Target, an isomerase from Streptomyces termitum (possibly one domain of it): MPQIAVDHSAPLDRRGFALALHALLAEATGVPAAACTTRFRRVEEAFTGTGTAERAVAHVDIVLRYGRHDDAKRRISKAVLALLRGHLAPPGDARLSVEIRDFENSYVEG

Starting binder, an 82-residue minibinder: DDKVDFNNFEEIVQELLQLAIRLLLKMVDDDDDESESDVKFIISAIKILEKIAESKGGSSEDSREFIKKVFRFVLKIEAEVD

Here is the predicted structure of the unmutated complex.
């Protein structure tokens, strides 16, 4: 049931990243890798900071069930960030970010 | 080296992948300069292990030598982290 969305304009090894991410989340949370869903969304344009030139970006949004301390989430986010940077294809200067959120009580899946 | 039994190659690759991921999770808590190069190596190992795990013919001599190298590295890092 972990739900992951990746918004990116940076070239990314999508399949390699998703497989490694699901294995990482399974190790960190105990939820089976098979329960993870990762969606990739292409960012058409991104502007960062005060620059006039477009800069490549990638953002990973991870939603998990409630109950983890912030320290545990931060550790997972750091590991995911390292994994994301390693799956840029080719490697490059991109602005990368990761966030972990909790599901609301209204979450349902079928 | 000699502890790696390739009779269950697919299982060994999966176990090493899990071990590498466990190490990554431990290493990102350290702000140590030595950890930065180790994190880069472990990320590279994860990527290669992913590809070996997806391949039907993942038991080549090159794959076996790579697996031994990763195994030695993981054991070294576990000793240092503990």
């Amino acid at each position: 049931m972990p739900q992951i969305a990746v918004d990116h304009s940076a070239p990314l090894d999508r399949r390699g990243f998703a497989l490694a991410l699901h294995a990482l989340l399974a190790e960190a949370t105990g939820v089976p890798a098979a329960a993870c869903t990762t969606r990739f969304r292409r960012v058409e344009e991104a502007f960062t900071g005060t620059g006039t030139a477009e800069r490549a970006v990638a953002h990973v949004d991870i939603v998990l069930r409630y109950g983890r301390h912030d320290d545990a989430k931060r550790r997972i986010s750091k590991a995911v960030l390292a994994l994301l940077r390693g799956h840029l294809a080719p490697p490059g200067d991109a602005r990368l970010s990761v966030e972990i959120r909790d599901f609301e009580n209204s979450y349902v899946e079928g | 080296d000699d502890k790696v039994d390739f009779n269950n190659f697919e299982e060994i690759v999966q176990e090493l992948l899990q071990l590498a991921i466990r190490l990554l999770l431990k290493m990102v808590d350290d702000d140590d300069d030595e950890s930065e190069s180790d994190v880069k190596f472990i990320i590279s190992a994860i990527k290669i292990l992913e590809k070996i795990a997806e391949s039907k013919g993942g038991s080549s001599e090159d794959s076996r030598e790579f697996i031994k190298k990763v195994f030695r590295f993981v054991l070294k890092i576990e000793a240092e982290v503990d």

The site was a helical face of the target, formed mainly by the stretches from Arg15 to Ala28 and from Arg75 to His87. Alanines and leucines filled its middle, with charged residues around the edge. All structures and outcomes described here are predictions from a model, and none was checked by experiment.

The starting binder met this face with two helices. On the first, Ile21, Leu24, Leu25 and Val28 covered a patch that included the target's Ala23, Leu24, Ala28 and Ala79, while binder Arg22 formed a salt bridge with target Glu27 and binder Asp29 lay against target Arg75. On the second, Ile43 rested on the target's Ala82 and Leu83. Further along, binder Lys47 and Glu50 hydrogen-bonded to the target's Gly86 backbone and His87 respectively, and binder Lys51 and Glu54 paired with target Asp13 and Arg15. Each variant carried one or two swaps in the binder and was compared with the incumbent, the best design up to that point.

Variant 1 combined Leu24Ala and Ile43Val, and by the model it was less likely to bind than the starting design. Binder Leu24, on the first helix, had reached the target's Ala79, whereas alanine held no lasting contact. Val43, on the second helix, still met target Ala82 and Leu83. Elsewhere, binder Lys47 stopped lying against target Gly86, and binder Glu50 gained a hydrogen bond to the target's Ala20 backbone. The lost leucine contact was a plausible cause, though the swaps were not separated.

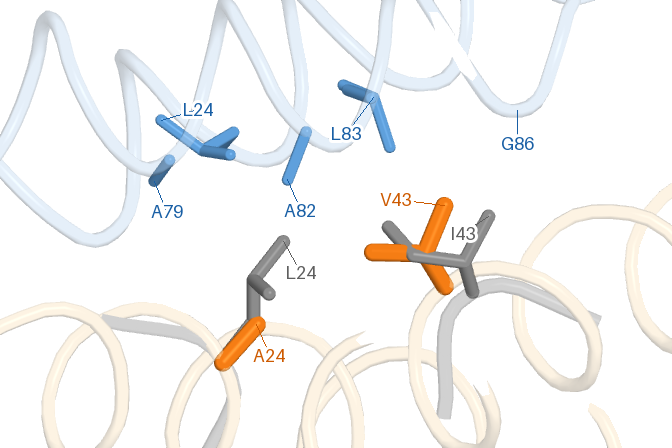
Leu24Ala and Ile43Val near target Leu24, Ala79, Ala82, Leu83 and Gly86, with old side chains in gray, new ones in orange and target residues in blue. In every panel, a dashed line is a polar contact in that particular model; the text follows the consensus of the predictions, so the two can differ.

Val28Ile and Glu50Asp, in variant 2, left the predicted chance of binding about where it was. Ile28 met the same target residues as the valine, Arg75, Lys78 and Ala79, although nearby binder Leu25 drew away from target Leu24 and Ala79. The shorter Asp50 gave up the hydrogen bond to target His87 and only grazed Gly16, Leu19 and Ala20, which suggested that this bond was dispensable. The starting design remained the incumbent.

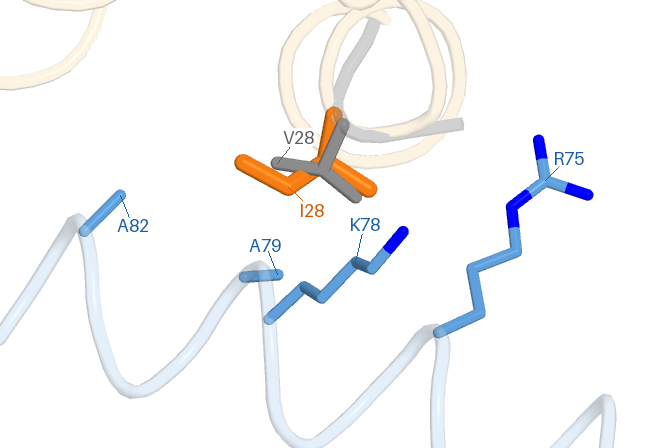
Val28Ile beside target Arg75, Lys78, Ala79 and Ala82.

Variant 3 carried Ile43Val and Ile48Glu, and the model judged it more likely to bind. Valine kept the isoleucine's contacts with target Ala82 and Leu83, and position 48, also on the second helix, had no persistent contact before or after. The differences appeared elsewhere: binder Asp31 formed a salt bridge with target Lys78, and binder Glu50 moved from target Gly16 and His87 to Ala20, hydrogen-bonding to its backbone. A smaller residue at 43 may have let the helices settle differently, or glutamate may have suited a position away from the interface, but neither swap could be credited alone. Both were carried forward in the new incumbent.

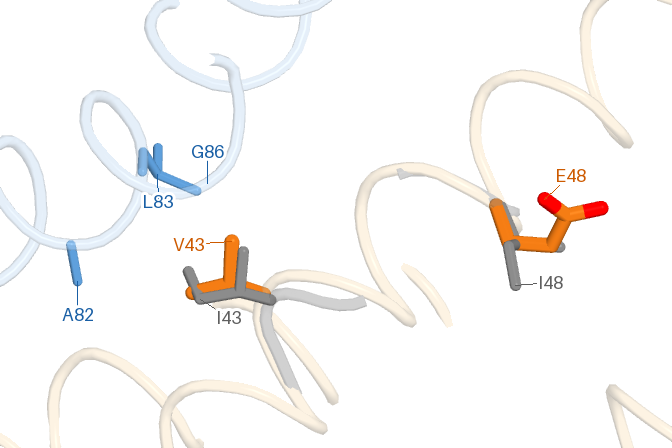
Ile43Val and Ile48Glu, with target Ala82, Leu83 and Gly86.

With Val39Pro, variant 4 was less likely to bind in the model. Both residues merely brushed the target's Ala82, while binder Glu50 slid off target Ala20 and returned to Gly16 and His87. Proline lacks the backbone NH used in helical hydrogen bonding and may have disturbed the second helix, but the direct contact explained little.

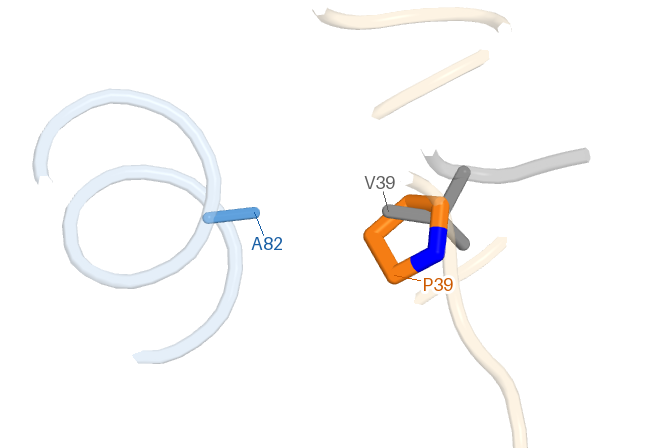
Val39Pro next to target Ala82.

Glu50Asn, the only swap in variant 5, made binding more likely by the model. The glutamate had lain against the target's Leu19 and Ala20 and hydrogen-bonded to the Ala20 backbone, whereas asparagine only skimmed Gly16, Leu19 and Ala20. Binder Glu54 gained contact with target Leu19, and binder Leu25 lost touch with target Leu24 and Glu27. Since the swap itself removed contacts, the benefit may have come from taking a charge off a nonpolar surface, where shedding water is costly. That would fit the earlier Asp50, which was similar in size but still charged and brought no gain in its pairing. Asn50 joined Val43 and Glu48 in the incumbent.

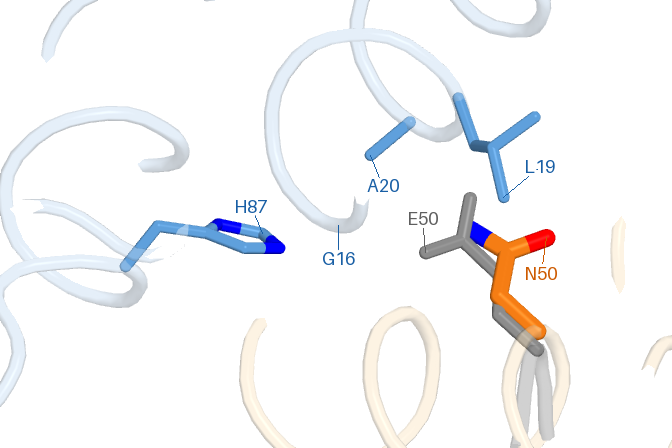
Glu50Asn among target Gly16, Leu19, Ala20 and His87.

Variant 6, Asp1Ser, made no appreciable difference to the modelled likelihood of binding. The residue sat in a loop at the binder's N-terminus, where neither side chain engaged the target, and the swap was not kept.

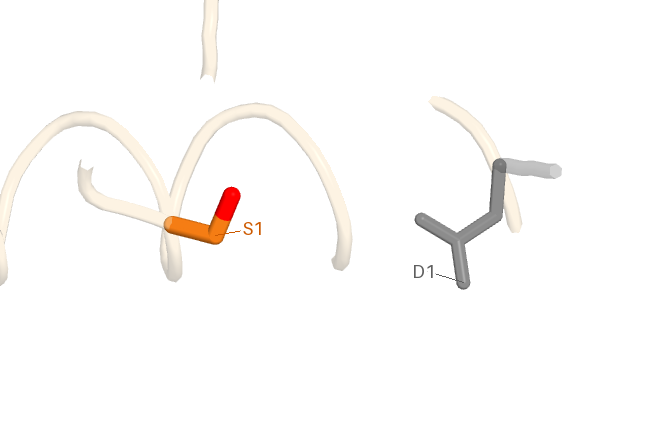
Asp1Ser, with the old binder overlaid on the new pose and no target residue near enough to draw.

Leu25Val left variant 7 less likely to bind, according to the model. The incumbent's Leu25 rested on the target's Ala28. Valine touched target Arg75 instead, and binder Val28 lost its own contact with that arginine. Shorter and branched close to the backbone, valine probably could not fill the leucine's place, and it is also a poorer helix former.

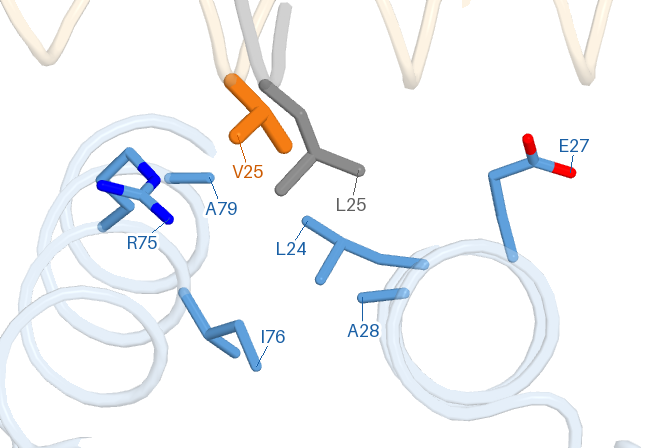
Leu25Val with target Leu24, Glu27, Ala28, Arg75, Ile76 and Ala79.

Variant 8 tried Leu25Tyr, which the model rated less likely to bind than the incumbent. Tyrosine kept the contact with target Ala28 and extended to target Leu24, Arg75 and Ile76, so a wider footprint was no guarantee of improvement. Taken with the valine result, this suggested a space suited to leucine's shape, in which a rigid ring with a polar hydroxyl fitted awkwardly.

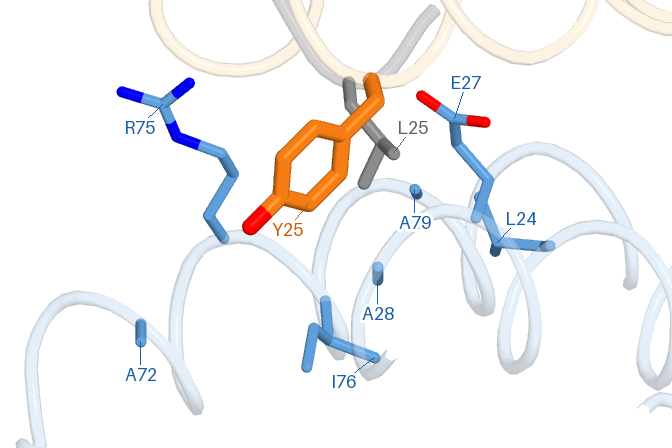
Leu25Tyr with target Leu24, Glu27, Ala28, Ala72, Arg75, Ile76 and Ala79.

Asp1Ser and Gly58Pro together, in variant 9, were about as likely to bind as the incumbent, by the model. Both positions lay in binder loops and stayed clear of the target. The loop at 58 appeared to tolerate a stiffer residue, but neither swap was adopted.

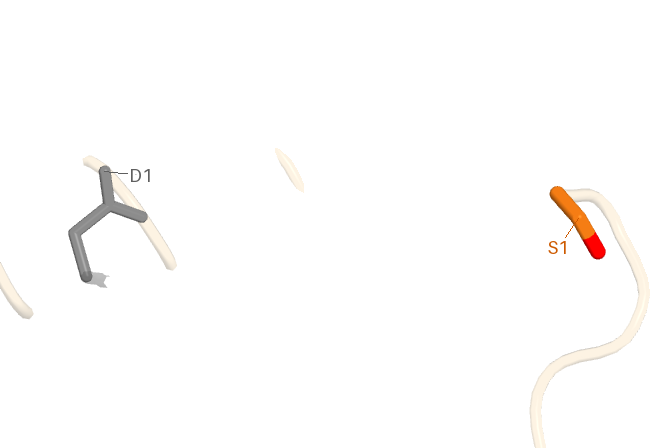
Asp1Ser in an overlay of the old binder on the new pose, too far from the target for any of its residues to appear.

For variant 10, with Ala20Ile and Glu54Ala, the predicted likelihood of binding was essentially unchanged. Binder position 20, on the first helix, did not engage the target with either residue. Ala54 lost both the salt bridge to target Arg15 and the contact with target Leu19. Unless Ile20 compensated, these interactions were worth little, as is common for ion pairs at the water-exposed edge of an interface.

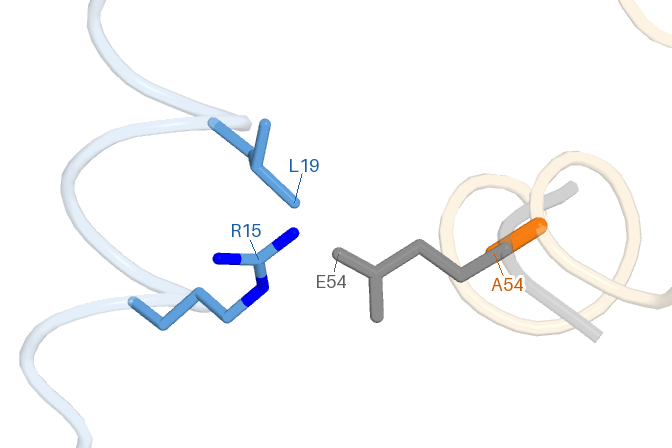
Glu54Ala opposite target Arg15 and Leu19.

Variant 11 paired Gln14Ser with Ile21Val and came out neither more nor less likely to bind in the model. Position 14, on the first helix, remained out of contact, and Val21 preserved the isoleucine's contacts with the target's Ala23, Leu24 and Glu27. Binder Leu17 now reached target Ala23, and binder Leu25 regained target Leu24 and Glu27, perhaps making up for the smaller side chain.

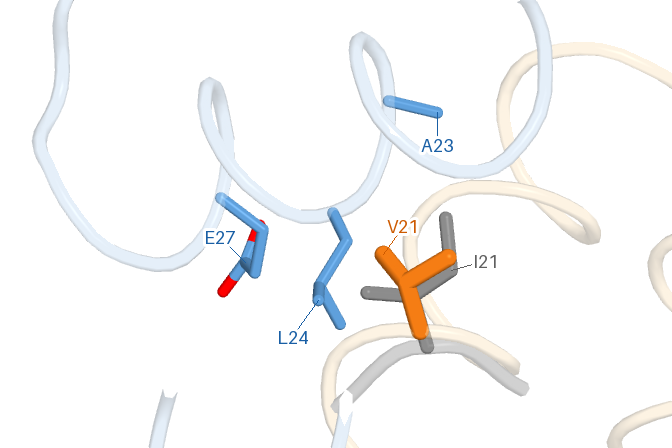
Ile21Val against target Ala23, Leu24 and Glu27.

Ile21Val alone, as variant 12, also matched the incumbent in its modelled chance of binding. Valine again met target Ala23, Leu24 and Glu27, while binder Leu25 picked up target Leu24 and binder Ile46 picked up target Ala20. Either branched hydrophobic residue seemed to serve here, and the incumbent kept Ile21.

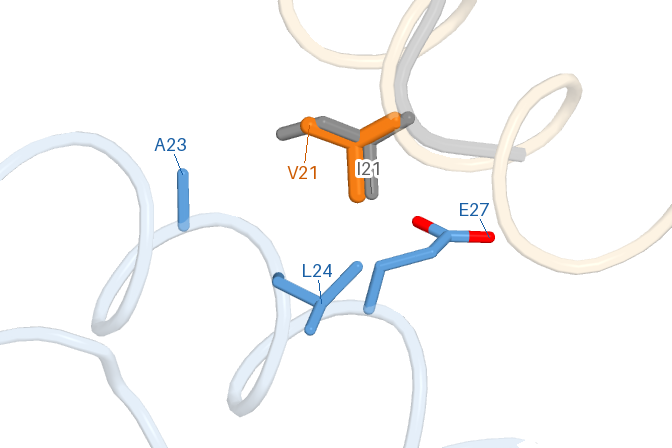
Ile21Val as a single swap, with target Ala23, Leu24 and Glu27.

The model found variant 13, Gln18Asn with Val39Ala, less likely to bind. On the first helix, Asn18 had the same faint contact with target Glu27 as the glutamine, while Ala39 lost the valine's light touch on target Ala82. Such small changes hardly explained the result. Valine may have supported the binder's own fold, which would also fit Val39Pro, or asparagine may have weakened the first helix.

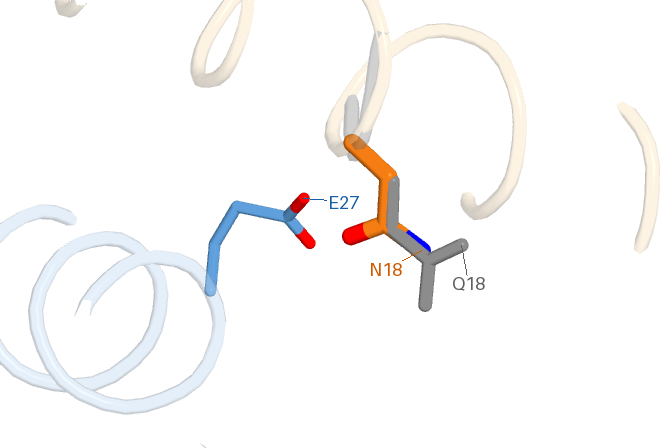
Gln18Asn near target Glu27.

Variant 14 brought in Asp29Ser and Val43Leu and was far less likely to bind, by the model. The incumbent's Asp29 formed a salt bridge with target Arg75. Serine stayed beside the arginine but could not pair with its charge, and binder Val28 lost contact with it as well. Leu43 still met target Ala82 and Leu83, though its different branching may have fitted less well than valine or isoleucine. Either swap, or both, could have been responsible.

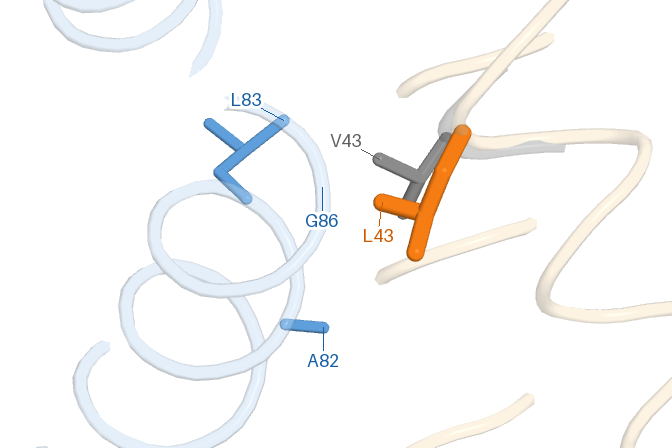
Val43Leu beside target Ala82, Leu83 and Gly86.

Ile21Asn and Leu25Trp, in variant 15, made predicted binding much less likely. Asn21 kept target Ala23 and Glu27 but lost target Leu24, leaving a polar amide on a largely hydrophobic patch. Trp25 retained target Ala28 and added contact with Arg75, including a hydrogen bond involving the backbone. On the second helix, binder Ile46 left target Leu83, and Asn50 replaced Glu54 against target Leu19. The bulky ring may have shifted the binder, though its effect could not be separated from that of the asparagine.

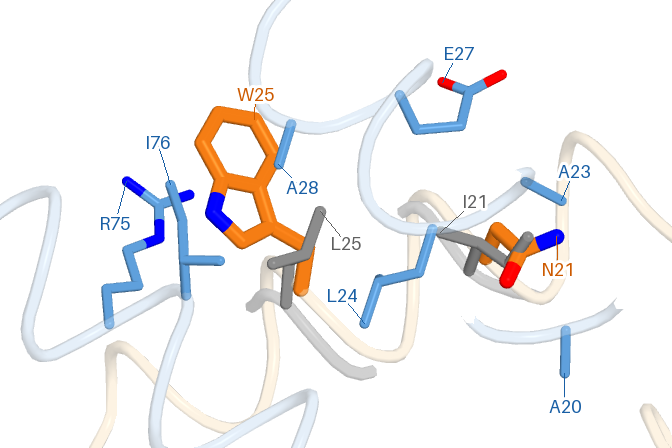
Leu25Trp and Ile21Asn with target Ala20, Ala23, Leu24, Glu27, Ala28, Arg75 and Ile76.

Variant 16, Ile46Phe with Glu54Ile, was far less likely to bind in the model's estimate. Binder Ile46, on the second helix, had rested on target Leu83, and phenylalanine spread onto target Ala20 and Ala23 as well. Ile54 kept target Leu19 but gave up the Arg15 salt bridge. Because that bridge had been lost without evident cost in variant 10, crowding by the ring was the likelier explanation.

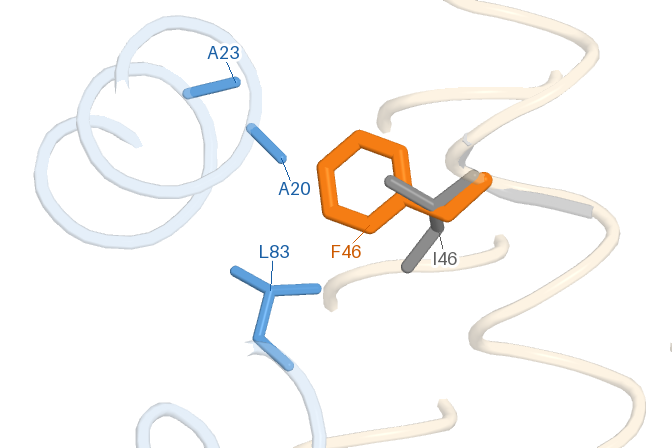
Ile46Phe facing target Ala20, Ala23 and Leu83.

Gln18Tyr was combined with Ile46Phe in variant 17, and the modelled likelihood of binding fell sharply. Tyr18 scarcely reached target Glu27, much like the glutamine. Phe46 met target Ala20 and Leu83, and binder Glu54 came away from target Leu19. Two large drops with different partner swaps pointed to Phe46 as too bulky for this surface, although it was never tried alone.

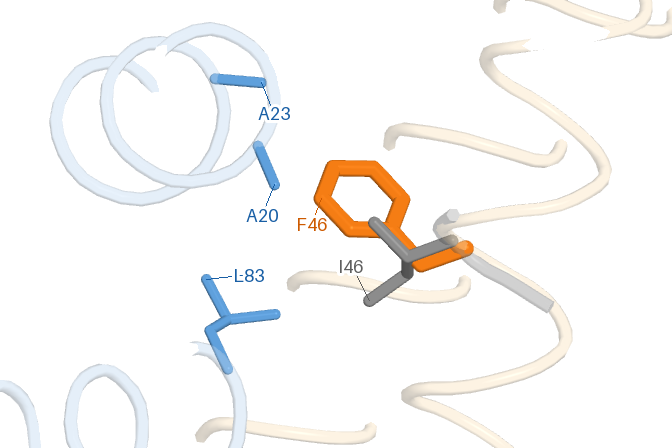
Ile46Phe with target Ala20, Ala23 and Leu83.

By the model, variant 18, Gln18Lys, was about as likely to bind as the incumbent. Lysine turned the faint contact with target Glu27 into a firmer one but formed no salt bridge. Binder Arg22 already paired with that glutamate, so another positive charge may have had little to add, and the swap was not kept.

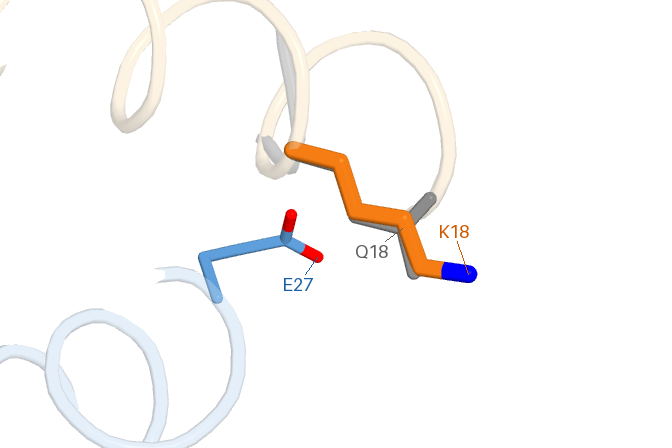
Gln18Lys alongside target Glu27.

Variant 19 joined Gln18Met to Leu25Val and was predicted to be less likely to bind. Met18 remained only marginally in touch with target Glu27. Val25 again traded target Ala28 for Arg75, and binder Val28 again lost that arginine. Leu25Val alone had produced the same contacts and a similar setback, so it was enough to account for the result.

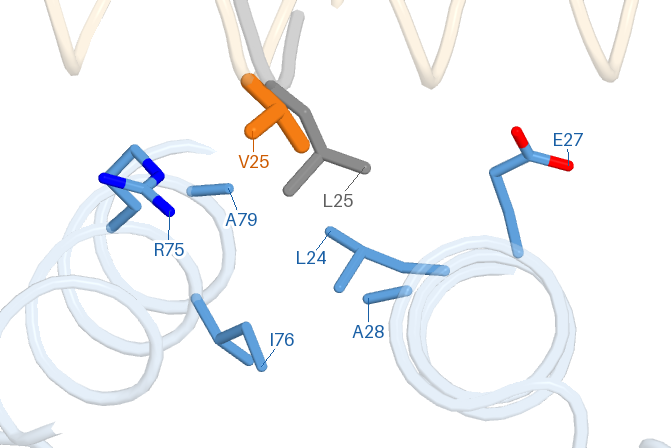
Leu25Val amid target Leu24, Glu27, Ala28, Arg75, Ile76 and Ala79.

The best design overall was variant 5, carrying Ile43Val, Ile48Glu and Glu50Asn. By the model it was far more likely to bind than the starting design, and its interface was predicted with confidence.

Final binder: DDKVDFNNFEEIVQELLQLAIRLLLKMVDDDDDESESDVKFIVSAIKELNKIAESKGGSSEDSREFIKKVFRFVLKIEAEVD

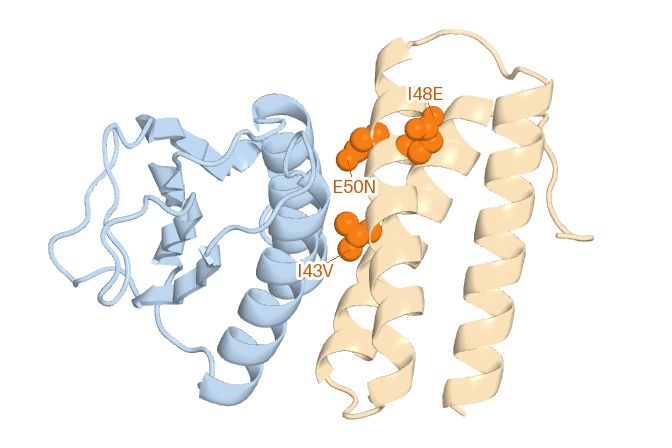
The final complex, with the target in pale blue, the binder in pale orange and the side chains that differ from the start as orange spheres.

For this target, the predictions favored medium-sized aliphatic side chains across the middle of the interface. On the binder's first helix, that meant isoleucine or valine at 21 against target Ala23, Leu24 and Glu27, leucine at 24 against Ala79 and Leu83, leucine at 25 against Ala28, and valine or probably isoleucine at 28 against Arg75, Lys78 and Ala79. On the second helix, Val43 and Ile46 shared target Leu83, with Val43 also covering Ala82. Position 50 did best with a small, neutral amide, and Glu48 accompanied Val43 in a gain without itself contacting the target.

Around the edge, the favored design paired binder Arg22 with target Glu27 and binder Asp29 with target Arg75, and hydrogen-bonded binder Lys47 to the target's Gly86 backbone. Of these, only Asp29 was swapped, in a pair that fared much worse, whereas the bridge from binder Glu54 to target Arg15 looked expendable. The predictions argued against valine or tyrosine at 25 and proline at 39, and, on the evidence of paired swaps, against phenylalanine at 46, tryptophan at 25, asparagine at 21, alanine at 24 or 39 and leucine at 43. Aromatic rings in the core touched more of the target, yet every variant that introduced one was predicted to be less likely to bind.